The surface this binder covers is a patch of neighbouring helices, bordered by strands and loops, on a Fido domain-containing protein from Candidatus Paceibacterota. The binder is a 64-residue minibinder with two helices. Every structure here is predicted, and every binding outcome is computed from those structures rather than measured.

Target sequence: MSGLIFLSLEEIIVIHEKMVGVGGGSTGICDITLLHAAIERPKASFAKRALYPTIWLQAAALMQSLVKNHPFIDGNKRTAFFGSMRFLSRNGWLLTATNAAVVTFVLEVETKNLEVTEIAAWLKKNCKLTKNNHPSSPI

Starting binder: DDDDDEIIKYLYSAIKSAIKEYKASGNNIEKRKLLKALISYYKNKYNYFLEKREEKKKKKKKKQ

Computed backbone of the complex, before any changes:
């Protein structure tokens, strides 16, 4: 397996609370089953083969699922993106996109129904590996 | 060392740019929420790398 560090339910809930706290909206979970499904999707397999075999596909699966499953009352898009950034950061990758590119991308995941492969391509293009980024760094 | 300094410079610039874009965002609520989240994200990373650099300086002093 990849030795990657995946996010826990508790970590995603903390991220959600932060996103609502800084940006506004109502905290709360609409559907805990849909939240759990989104968090587990990056680890999914079929016939013993990983469905999302790269870190980019794994981050994209998490992001798409949080946007589409809408498990929170508010802040699903923000939680999806910054949850994916937390996942990538714990595995050594740092965001390098312009702010305008981030805003456009996050909104388009929902408005254009972006596929996991399209999301993964954007993430790969807009993140860089750093030698000093520690897996446990905070969001 | 030089990598940490480059990251810190990038994050400082990203914070200033995001604040400027937030101030210019008008009535676009979704954009404003995302820019606030970006500012928070960059500030947390900035503080983390500043603290990491200071810890490295202390360890270097002890070895010397």
């Amino acid at each position: 397996m990849s030795g990657l560090i995946f996010l826990s339910l508790e970590e995603i809930i903390v991220i959600h609370e932060k996103m609502v706290g800084v940006g506004g909206g109502s905290t709360g979970i609409c559907d805990i089953t849909l939240l759990h499904a989104a968090i587990e999707r990056p680890k999914a397999s079929f016939a013993k083969r990983a469905l999302y075999p790269t870190i980019w596909l794994q981050a994209a699966a998490l992001m798409q699922s949080l946007v589409k499953n809408h498990p929170f009352i508010d802040g699903n898009k923000r939680t999806a993106f910054f949850g994916s950034m937390r996942f990538l950061s714990r595995n050594g990758w740092l965001l390098t996109a312009t702010n305008a590119a981030v805003v456009t991308f996050v909104l388009e995941v929902e408005t254009k129904n972006l596929e996991v492969t399209e999301i993964a391509a954007w993430l790969k293009k807009n993140c860089k590996l750093t030698k000093n980024n520690h897996p446990s760094s905070p969001i | 060392d030089d990598d940490d300094d480059e990251i810190i410079k990038y994050l400082y610039s990203a914070i200033k740019s995001a604040i400027k874009e937030y101030k210019a965002s008008g009535n676009n609520i979704e954009k404003r929420k995302l820019l606030k989240a970006l500012i928070s994200y960059y500030k947390n990373k900035y503080n983390y790398f500043l603290e990491k650099r200071e810890e490295k300086k202390k360890k270097k002093k002890k070895k010397q």

Each round makes changes to the binder that ranks best so far, called the incumbent, and is judged against it.

## Round 1: positions 4, 33, 38 and 52

Problem: What follows from changing aspartate 4 to histidine, lysine 33 to phenylalanine, leucine 38 to isoleucine and lysine 52 to glycine? On the target, Asp4 and Lys52 hydrogen-bond to Asn132, Lys33 rests against Gly23 and Arg78, and Leu38 sits against Phe82, Asn99 and Val102.

Solution: Predicted affinity decreases sharply, and the starting design stays. The model cannot place the variant reliably, so there are no new contacts to read and no way to single out one change.

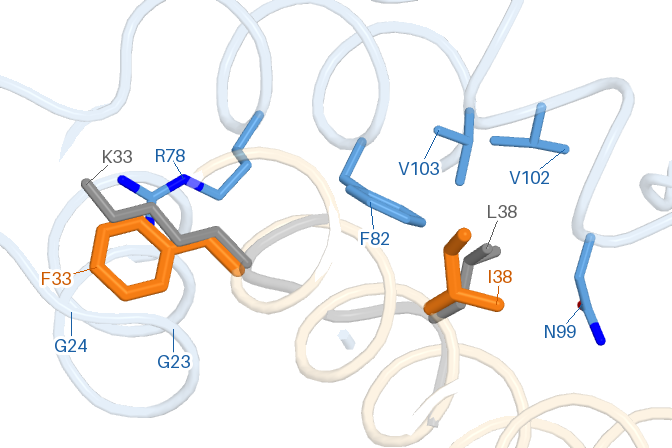
Leucine 38 to isoleucine and lysine 33 to phenylalanine near the target's Gly23, Arg78, Phe82 and Val102, with old side chains in gray, new ones in orange and target residues in blue. The close-ups each come from a single predicted structure, whose polar contacts are dashed; the text counts only contacts that most of the models share.

## Round 2: positions 3 and 33

Problem: How does the binder fare with aspartate 3 to glutamate and lysine 33 to arginine? Asp3 only grazes the target's Thr130 to Asn132, while Lys33 lies against Gly23 and the like-charged Arg78.

Solution: There is a predicted gain, and this variant becomes the incumbent. Glu3 hydrogen-bonds to the target's Thr130 and the Lys131 backbone. Arg33, though still near Arg78, bonds to the Gly23 backbone and forms a salt bridge with Asp74. Longer reach probably helps both, but their shares cannot be separated.

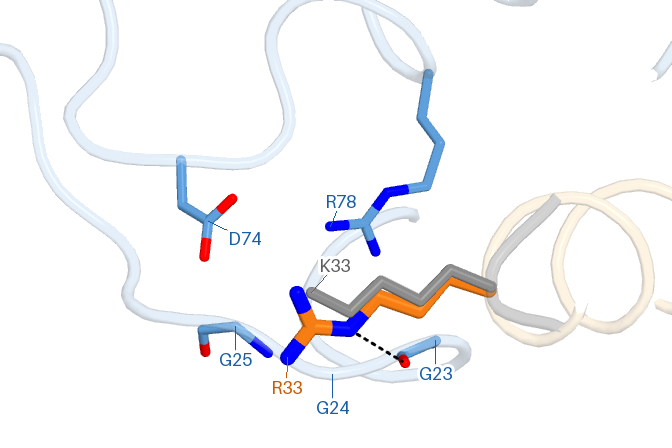
Lysine 33 to arginine beside the target's Gly23, Gly24, Asp74 and Arg78.

## Round 3: positions 4, 14, 17 and 30

Problem: What about aspartate 4 to threonine, alanine 14 to valine, serine 17 to histidine and glutamate 30 to tryptophan? Asp4 hydrogen-bonds to the target's Asn132 and Ser17 to Asn99, which Ala14 brushes. Glu30 forms a salt bridge with Lys77 and touches Leu107.

Solution: By the model, the variant is less likely to bind, and it is dropped. Thr4 keeps its bond and the Val14 backbone gains one to Asn99, but His17 and the binder's Tyr42 lose theirs to that residue. Trp30 trades the salt bridge for packing on Lys77, Val106 and Leu107. The lost polar contacts may together outweigh the additions.

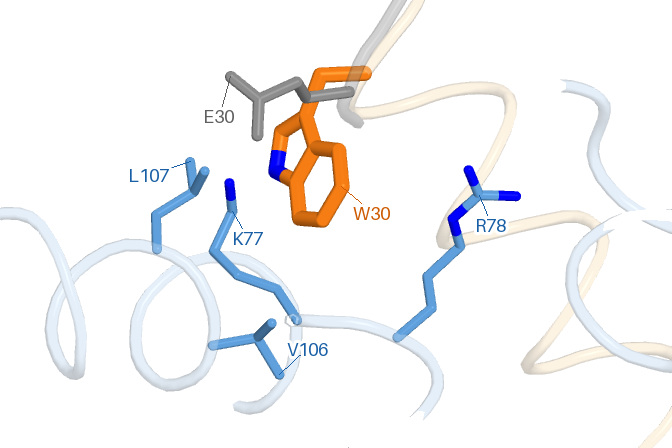
Glutamate 30 to tryptophan near the target's Lys77, Val106 and Leu107.

## Round 4: positions 37 and 41

Problem: What do alanine 37 to valine and tyrosine 41 to glycine do? Both sit in the second helix, Ala37 against the target's Met19 and Phe82, and Tyr41 against Phe82, Leu95 and Ile139.

Solution: The pair brings a large predicted loss and is discarded. The binder shifts, with Val37 additionally touching the target's Val22 and Gly41 scarcely reaching Pro138. Glycine removes the ring and tends to loosen helices, a plausible cause, though valine may contribute.

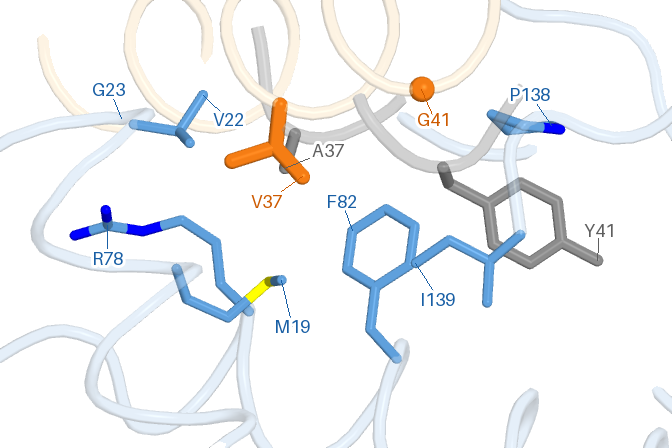
Alanine 37 to valine and tyrosine 41 to glycine near the target's Met19, Val22, Phe82 and Pro138.

## Round 5: position 41

Problem: What happens with tyrosine 41 to asparagine alone? The tyrosine lies across the target's Phe82, Leu95 and Ile139.

Solution: Predicted affinity decreases steeply, so the incumbent holds. Asn41 reaches only Phe82. Because the change stands alone, it shows that this position matters, probably because a short polar side chain cannot cover a broad hydrophobic patch as a ring does.

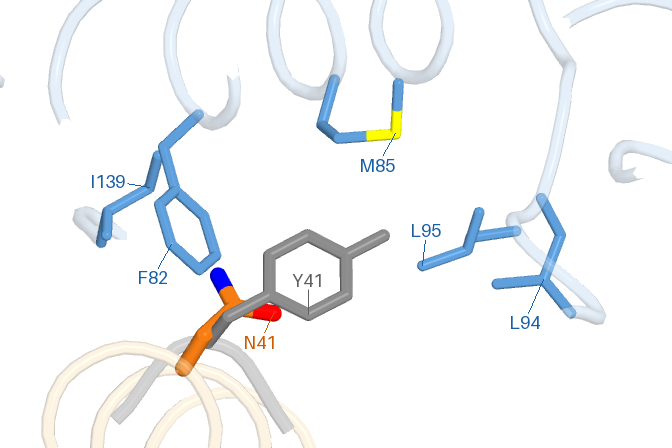
Tyrosine 41 to asparagine near the target's Phe82, Leu95 and Ile139.

## Round 6: positions 33 and 41

Problem: How do arginine 33 to glutamate and tyrosine 41 to alanine work together? Arg33 engages the target's Gly23, Gly24, Asp74 and Arg78, and Tyr41 covers Phe82, Leu95 and Ile139.

Solution: The model finds this variant far less likely to bind, and it is set aside with no dependable placement. Losing the ring could be enough. Glutamate might also repel Asp74, but that effect is not isolated.

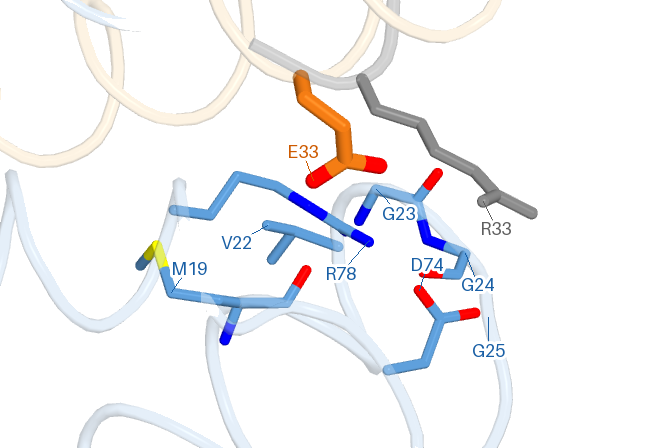
Arginine 33 to glutamate, overlaid on the incumbent's pose, near the target's Gly23, Asp74 and Arg78.

## Round 7: positions 3 and 38

Problem: What comes of glutamate 3 to tyrosine and leucine 38 to tryptophan? Glu3 hydrogen-bonds to the target's Thr130 and Lys131, and Leu38 nestles among Phe82, Asn99 and Val102.

Solution: A heavy predicted loss leaves the incumbent in place, and the model settles on no clear complex. Tryptophan may be too bulky for the space leucine fills, although the change at position 3 could share responsibility.

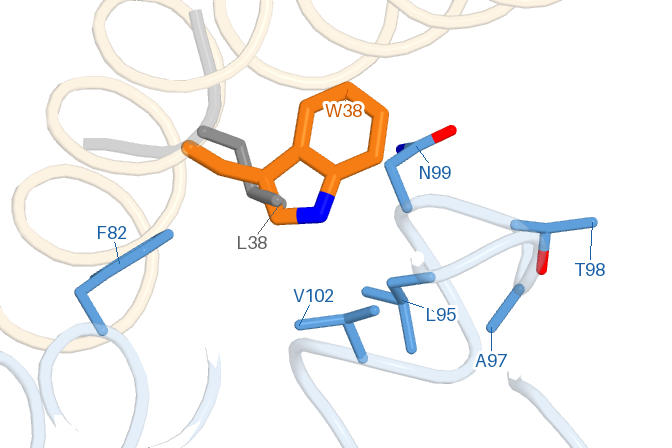
Leucine 38 to tryptophan near the target's Phe82, Asn99 and Val102.

## Round 8: position 48

Problem: What is the effect of tyrosine 48 to tryptophan? Tyr48, late in the second helix, leans on Ser137 and Pro138 in the target's tail.

Solution: Predicted affinity is essentially unchanged, and tyrosine stays. Trp48 touches His134 and Ser137, while the binder's Asn44 picks up Ile139. Either ring seems to serve at this edge of the interface.

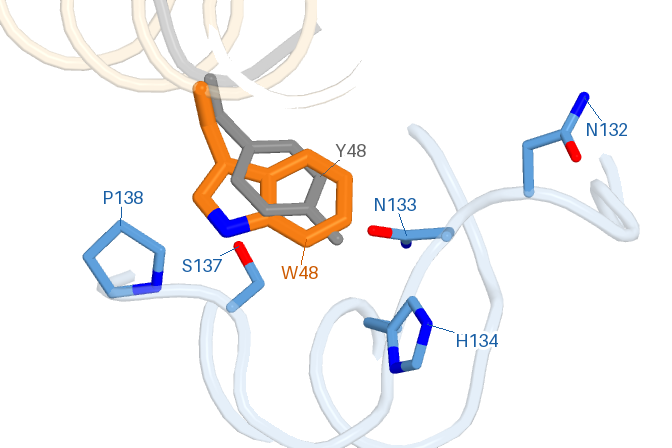
Tyrosine 48 to tryptophan beside the target's His134, Ser137 and Pro138.

## Round 9: positions 21 and 34

Problem: Where do glutamate 21 to aspartate and leucine 34 to tyrosine lead? Glu21 hardly meets the target's Asn99 and Ala100, whereas Leu34 rests on Arg78, Val103, Val106 and Leu107.

Solution: The variant is about as likely to bind, by the model, and neither change is kept. Asp21 hydrogen-bonds to Asn99, Tyr34 retains leucine's partners except Leu107, and the binder's Glu30 loses its salt bridge. Gains and losses may cancel.

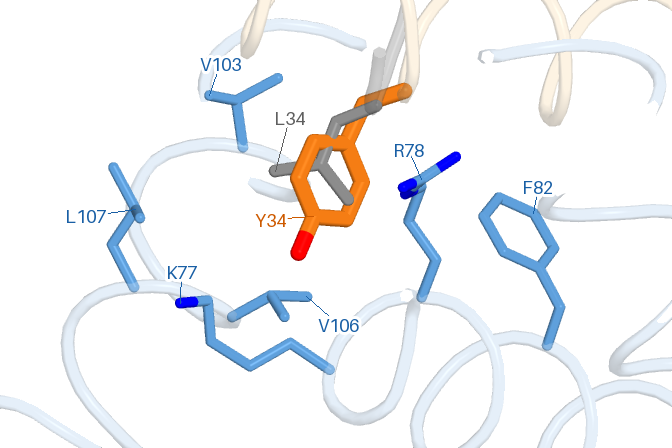
Leucine 34 to tyrosine near the target's Arg78, Val103, Val106 and Leu107.

## Round 10: positions 10, 34, 45 and 49

Problem: What results from tyrosine 10 to phenylalanine, leucine 34 to isoleucine, lysine 45 to glutamine and phenylalanine 49 to tryptophan? Tyr10 hydrogen-bonds to the target's Leu95 backbone, and Leu34 contacts Arg78, Val103, Val106 and Leu107. Lys45 bonds to Ser89, Ser137 and Pro138 and touches Leu94, and Phe49 meets Asn132.

Solution: Predicted affinity increases, and all four changes carry forward. Phe10 lies on the target's Leu94 and Thr96, Ile34 on Val103, Val106 and Leu107, Gln45 on Leu94 and Trp49 on Thr130. The binder's Tyr41 and Tyr42 gain bonds to the Leu95 and Ala97 backbones. Better packing along the target's strands may offset the lost polar contacts, including Arg33's salt bridge, but no single change can claim the credit.

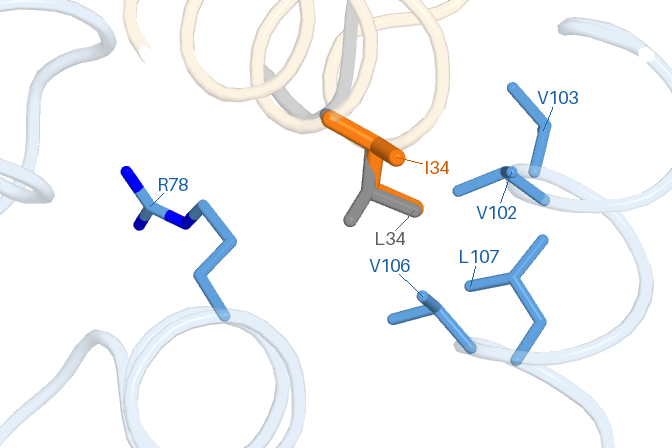
Leucine 34 to isoleucine near the target's Val103, Val106 and Leu107.

## Round 11: position 38

Problem: How does leucine 38 to arginine play out? The leucine sits mid-interface against the target's Phe82, Asn99 and Val102.

Solution: The predicted loss is large, with no trustworthy bound arrangement, and leucine stays. A long, charged side chain is probably costly to bury in this mostly hydrophobic spot.

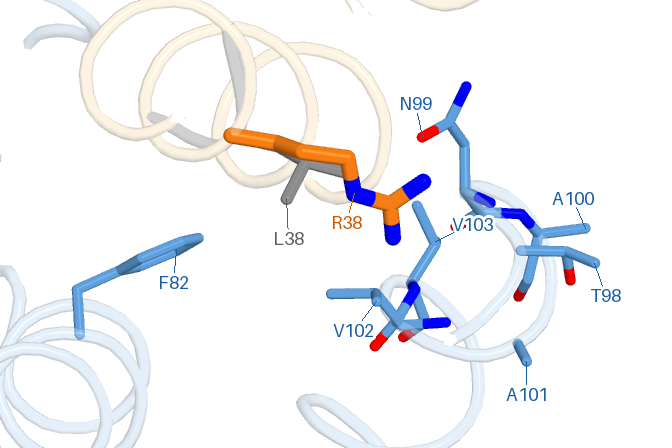
Leucine 38 to arginine, overlaid on the incumbent's pose, near the target's Phe82, Asn99 and Val102.

## Round 12: position 42

Problem: What does tyrosine 42 to arginine do? One helical turn beyond Leu38, Tyr42 hydrogen-bonds to the target's Ala97 backbone.

Solution: The variant is more likely to bind, by the model, and takes over as incumbent. Arg42 keeps the Ala97 bond and adds one to Asn99, a target residue that gains a bond to the binder's Ala14 backbone and loses one to Ser17. Arginine's flexibility and multiple hydrogen-bond donors probably let it hold both partners at once.

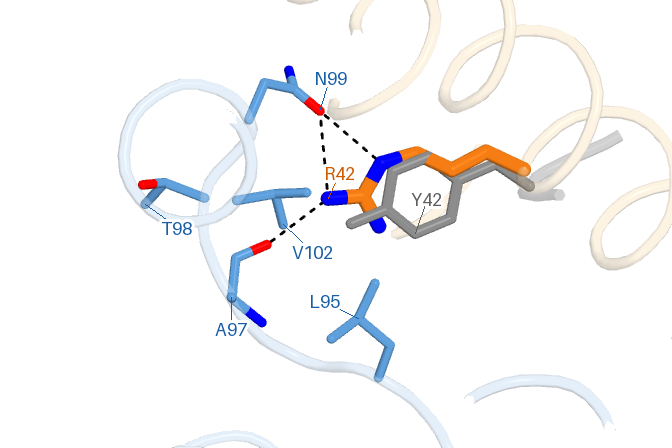
Tyrosine 42 to arginine beside the target's Ala97 and Asn99.

## Round 13: position 34

Problem: What follows from isoleucine 34 to valine? Ile34 lies on the target's Val103, Val106 and Leu107.

Solution: Predicted affinity holds roughly level, and isoleucine remains. The shorter Val34 gives up Leu107 but keeps both target valines, suggesting that the outer contact is dispensable.

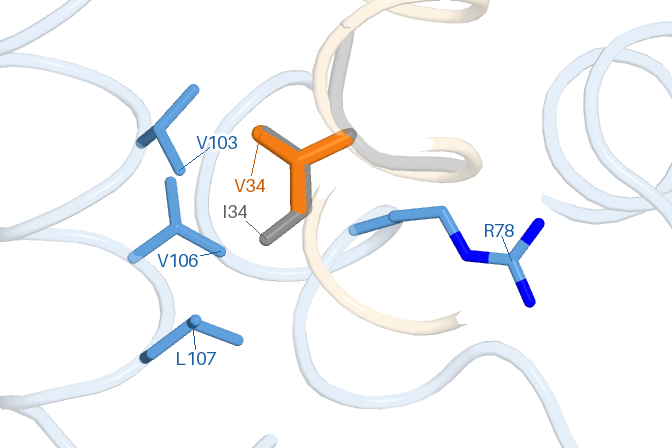
Isoleucine 34 to valine near the target's Val103, Val106 and Leu107.

## Round 14: positions 3, 4, 34 and 41

Problem: What about glutamate 3 to histidine, aspartate 4 to asparagine, isoleucine 34 to glutamate and tyrosine 41 to isoleucine? Glu3 touches the target's Thr130 and Lys131, and Asp4 has no lasting partner. Ile34 covers Val103, Val106 and Leu107, and Tyr41 covers Phe82 and Met85.

Solution: Predicted affinity decreases greatly, and nothing is adopted. His3 retains Lys131 and Asn4 stays unpaired. Glu34 meets Arg78 but sets a charge against Val103 and Val106, while Ile41 touches Met19 and Phe82 and misses Met85. That charge and the missing ring are both plausible causes.

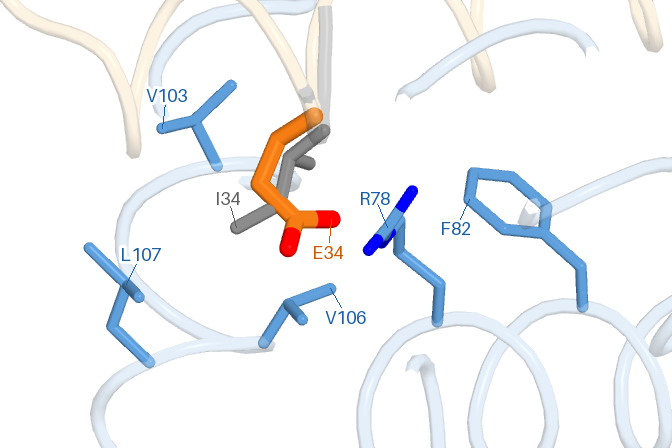
Isoleucine 34 to glutamate near the target's Arg78, Val103 and Val106.

## Round 15: positions 3 and 4

Problem: How do glutamate 3 to phenylalanine and aspartate 4 to glutamate fare? Glu3 rests on the target's Thr130 and Lys131, bonding to the latter's backbone, while Asp4 makes no consistent contact.

Solution: The model sees little difference, and the incumbent stands. Phe3 touches the same residues without the hydrogen bond, and Glu4 finds no regular partner. This end of the binder appears tolerant.

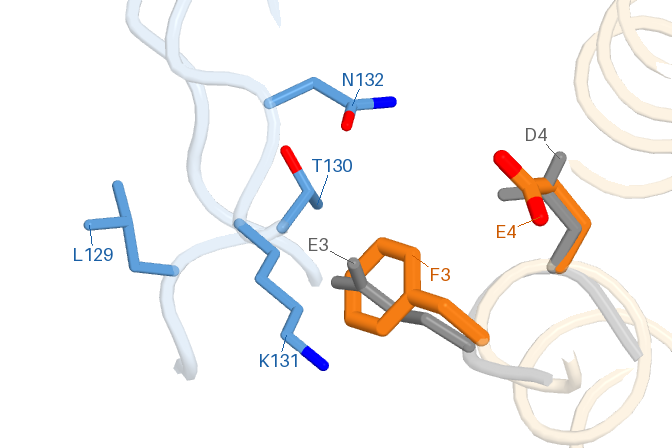
Glutamate 3 to phenylalanine and aspartate 4 to glutamate near the target's Thr130, Lys131 and Asn132.

## Round 16: position 38

Problem: What happens with leucine 38 to glutamine? Leu38 fills the space by the target's Phe82, Asn99 and Val102.

Solution: The variant is much less likely to bind, by the model, which cannot position it with confidence, so leucine is retained. Glutamine is uncharged and of broadly similar size, so polarity alone seems unwelcome here. Together with the isoleucine, tryptophan and arginine variants, this suggests a spot suited to both leucine's shape and its hydrophobicity.

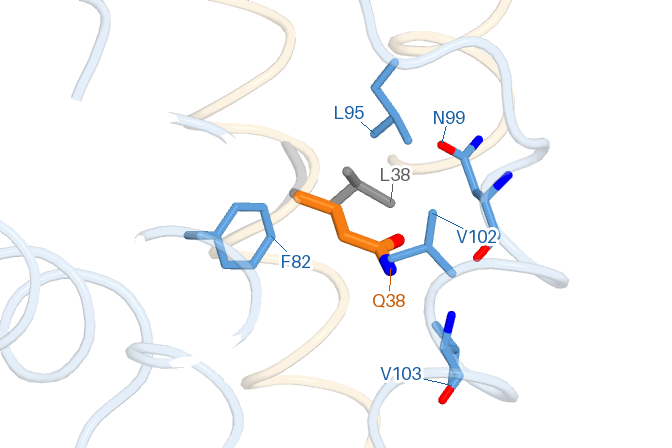
Leucine 38 to glutamine, overlaid on the incumbent's pose, near the target's Phe82, Asn99 and Val102.

## The resulting design

The best design is the round 12 variant, with a confidently modelled interface and a large predicted gain over the start. It carries Glu3 and Arg33 from round 2, Phe10, Ile34, Gln45 and Trp49 from round 10, and Arg42.

Final binder: DDEDDEIIKFLYSAIKSAIKEYKASGNNIEKRRILKALISYRKNQYNYWLEKREEKKKKKKKKQ

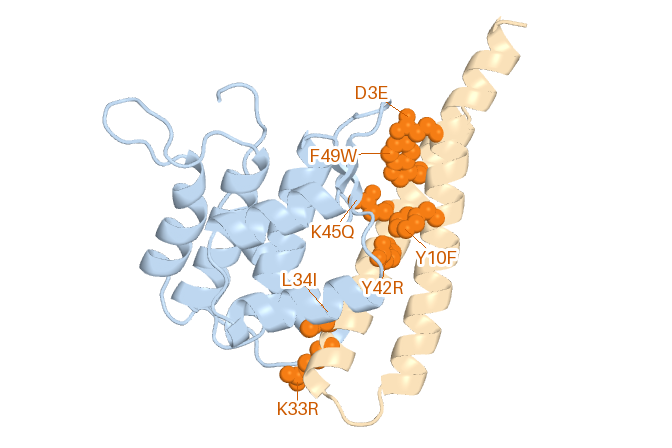
The whole final complex, with the target in pale blue, the binder in pale orange and side chains that differ from the start as orange spheres.

## What this target wants

The predictions favor a hydrophobic centre on the binder's second helix, with leucine at 38 against the target's Phe82 and Val102, and tyrosine at 41 against Phe82 and Met85. Position 34 suits a nonpolar side chain over Val103 and Val106, with latitude in size.

Around that centre, they favor arginine at 42, bonding to the target's Ala97 and Asn99. Arginine at 33, near Gly23 and Asp74, and aromatics at 10 and 49, on Thr96 and Thr130, also appear useful, though each arrives with other changes. Binder positions 3, 4 and 48 look more forgiving.

The predictions argue most clearly against polar or charged residues at 38 and against removing the ring at 41. Reshaping the hydrophobic side chain at 38, or placing an acid at 33 or 34, also looks risky, but that evidence comes only from combined changes.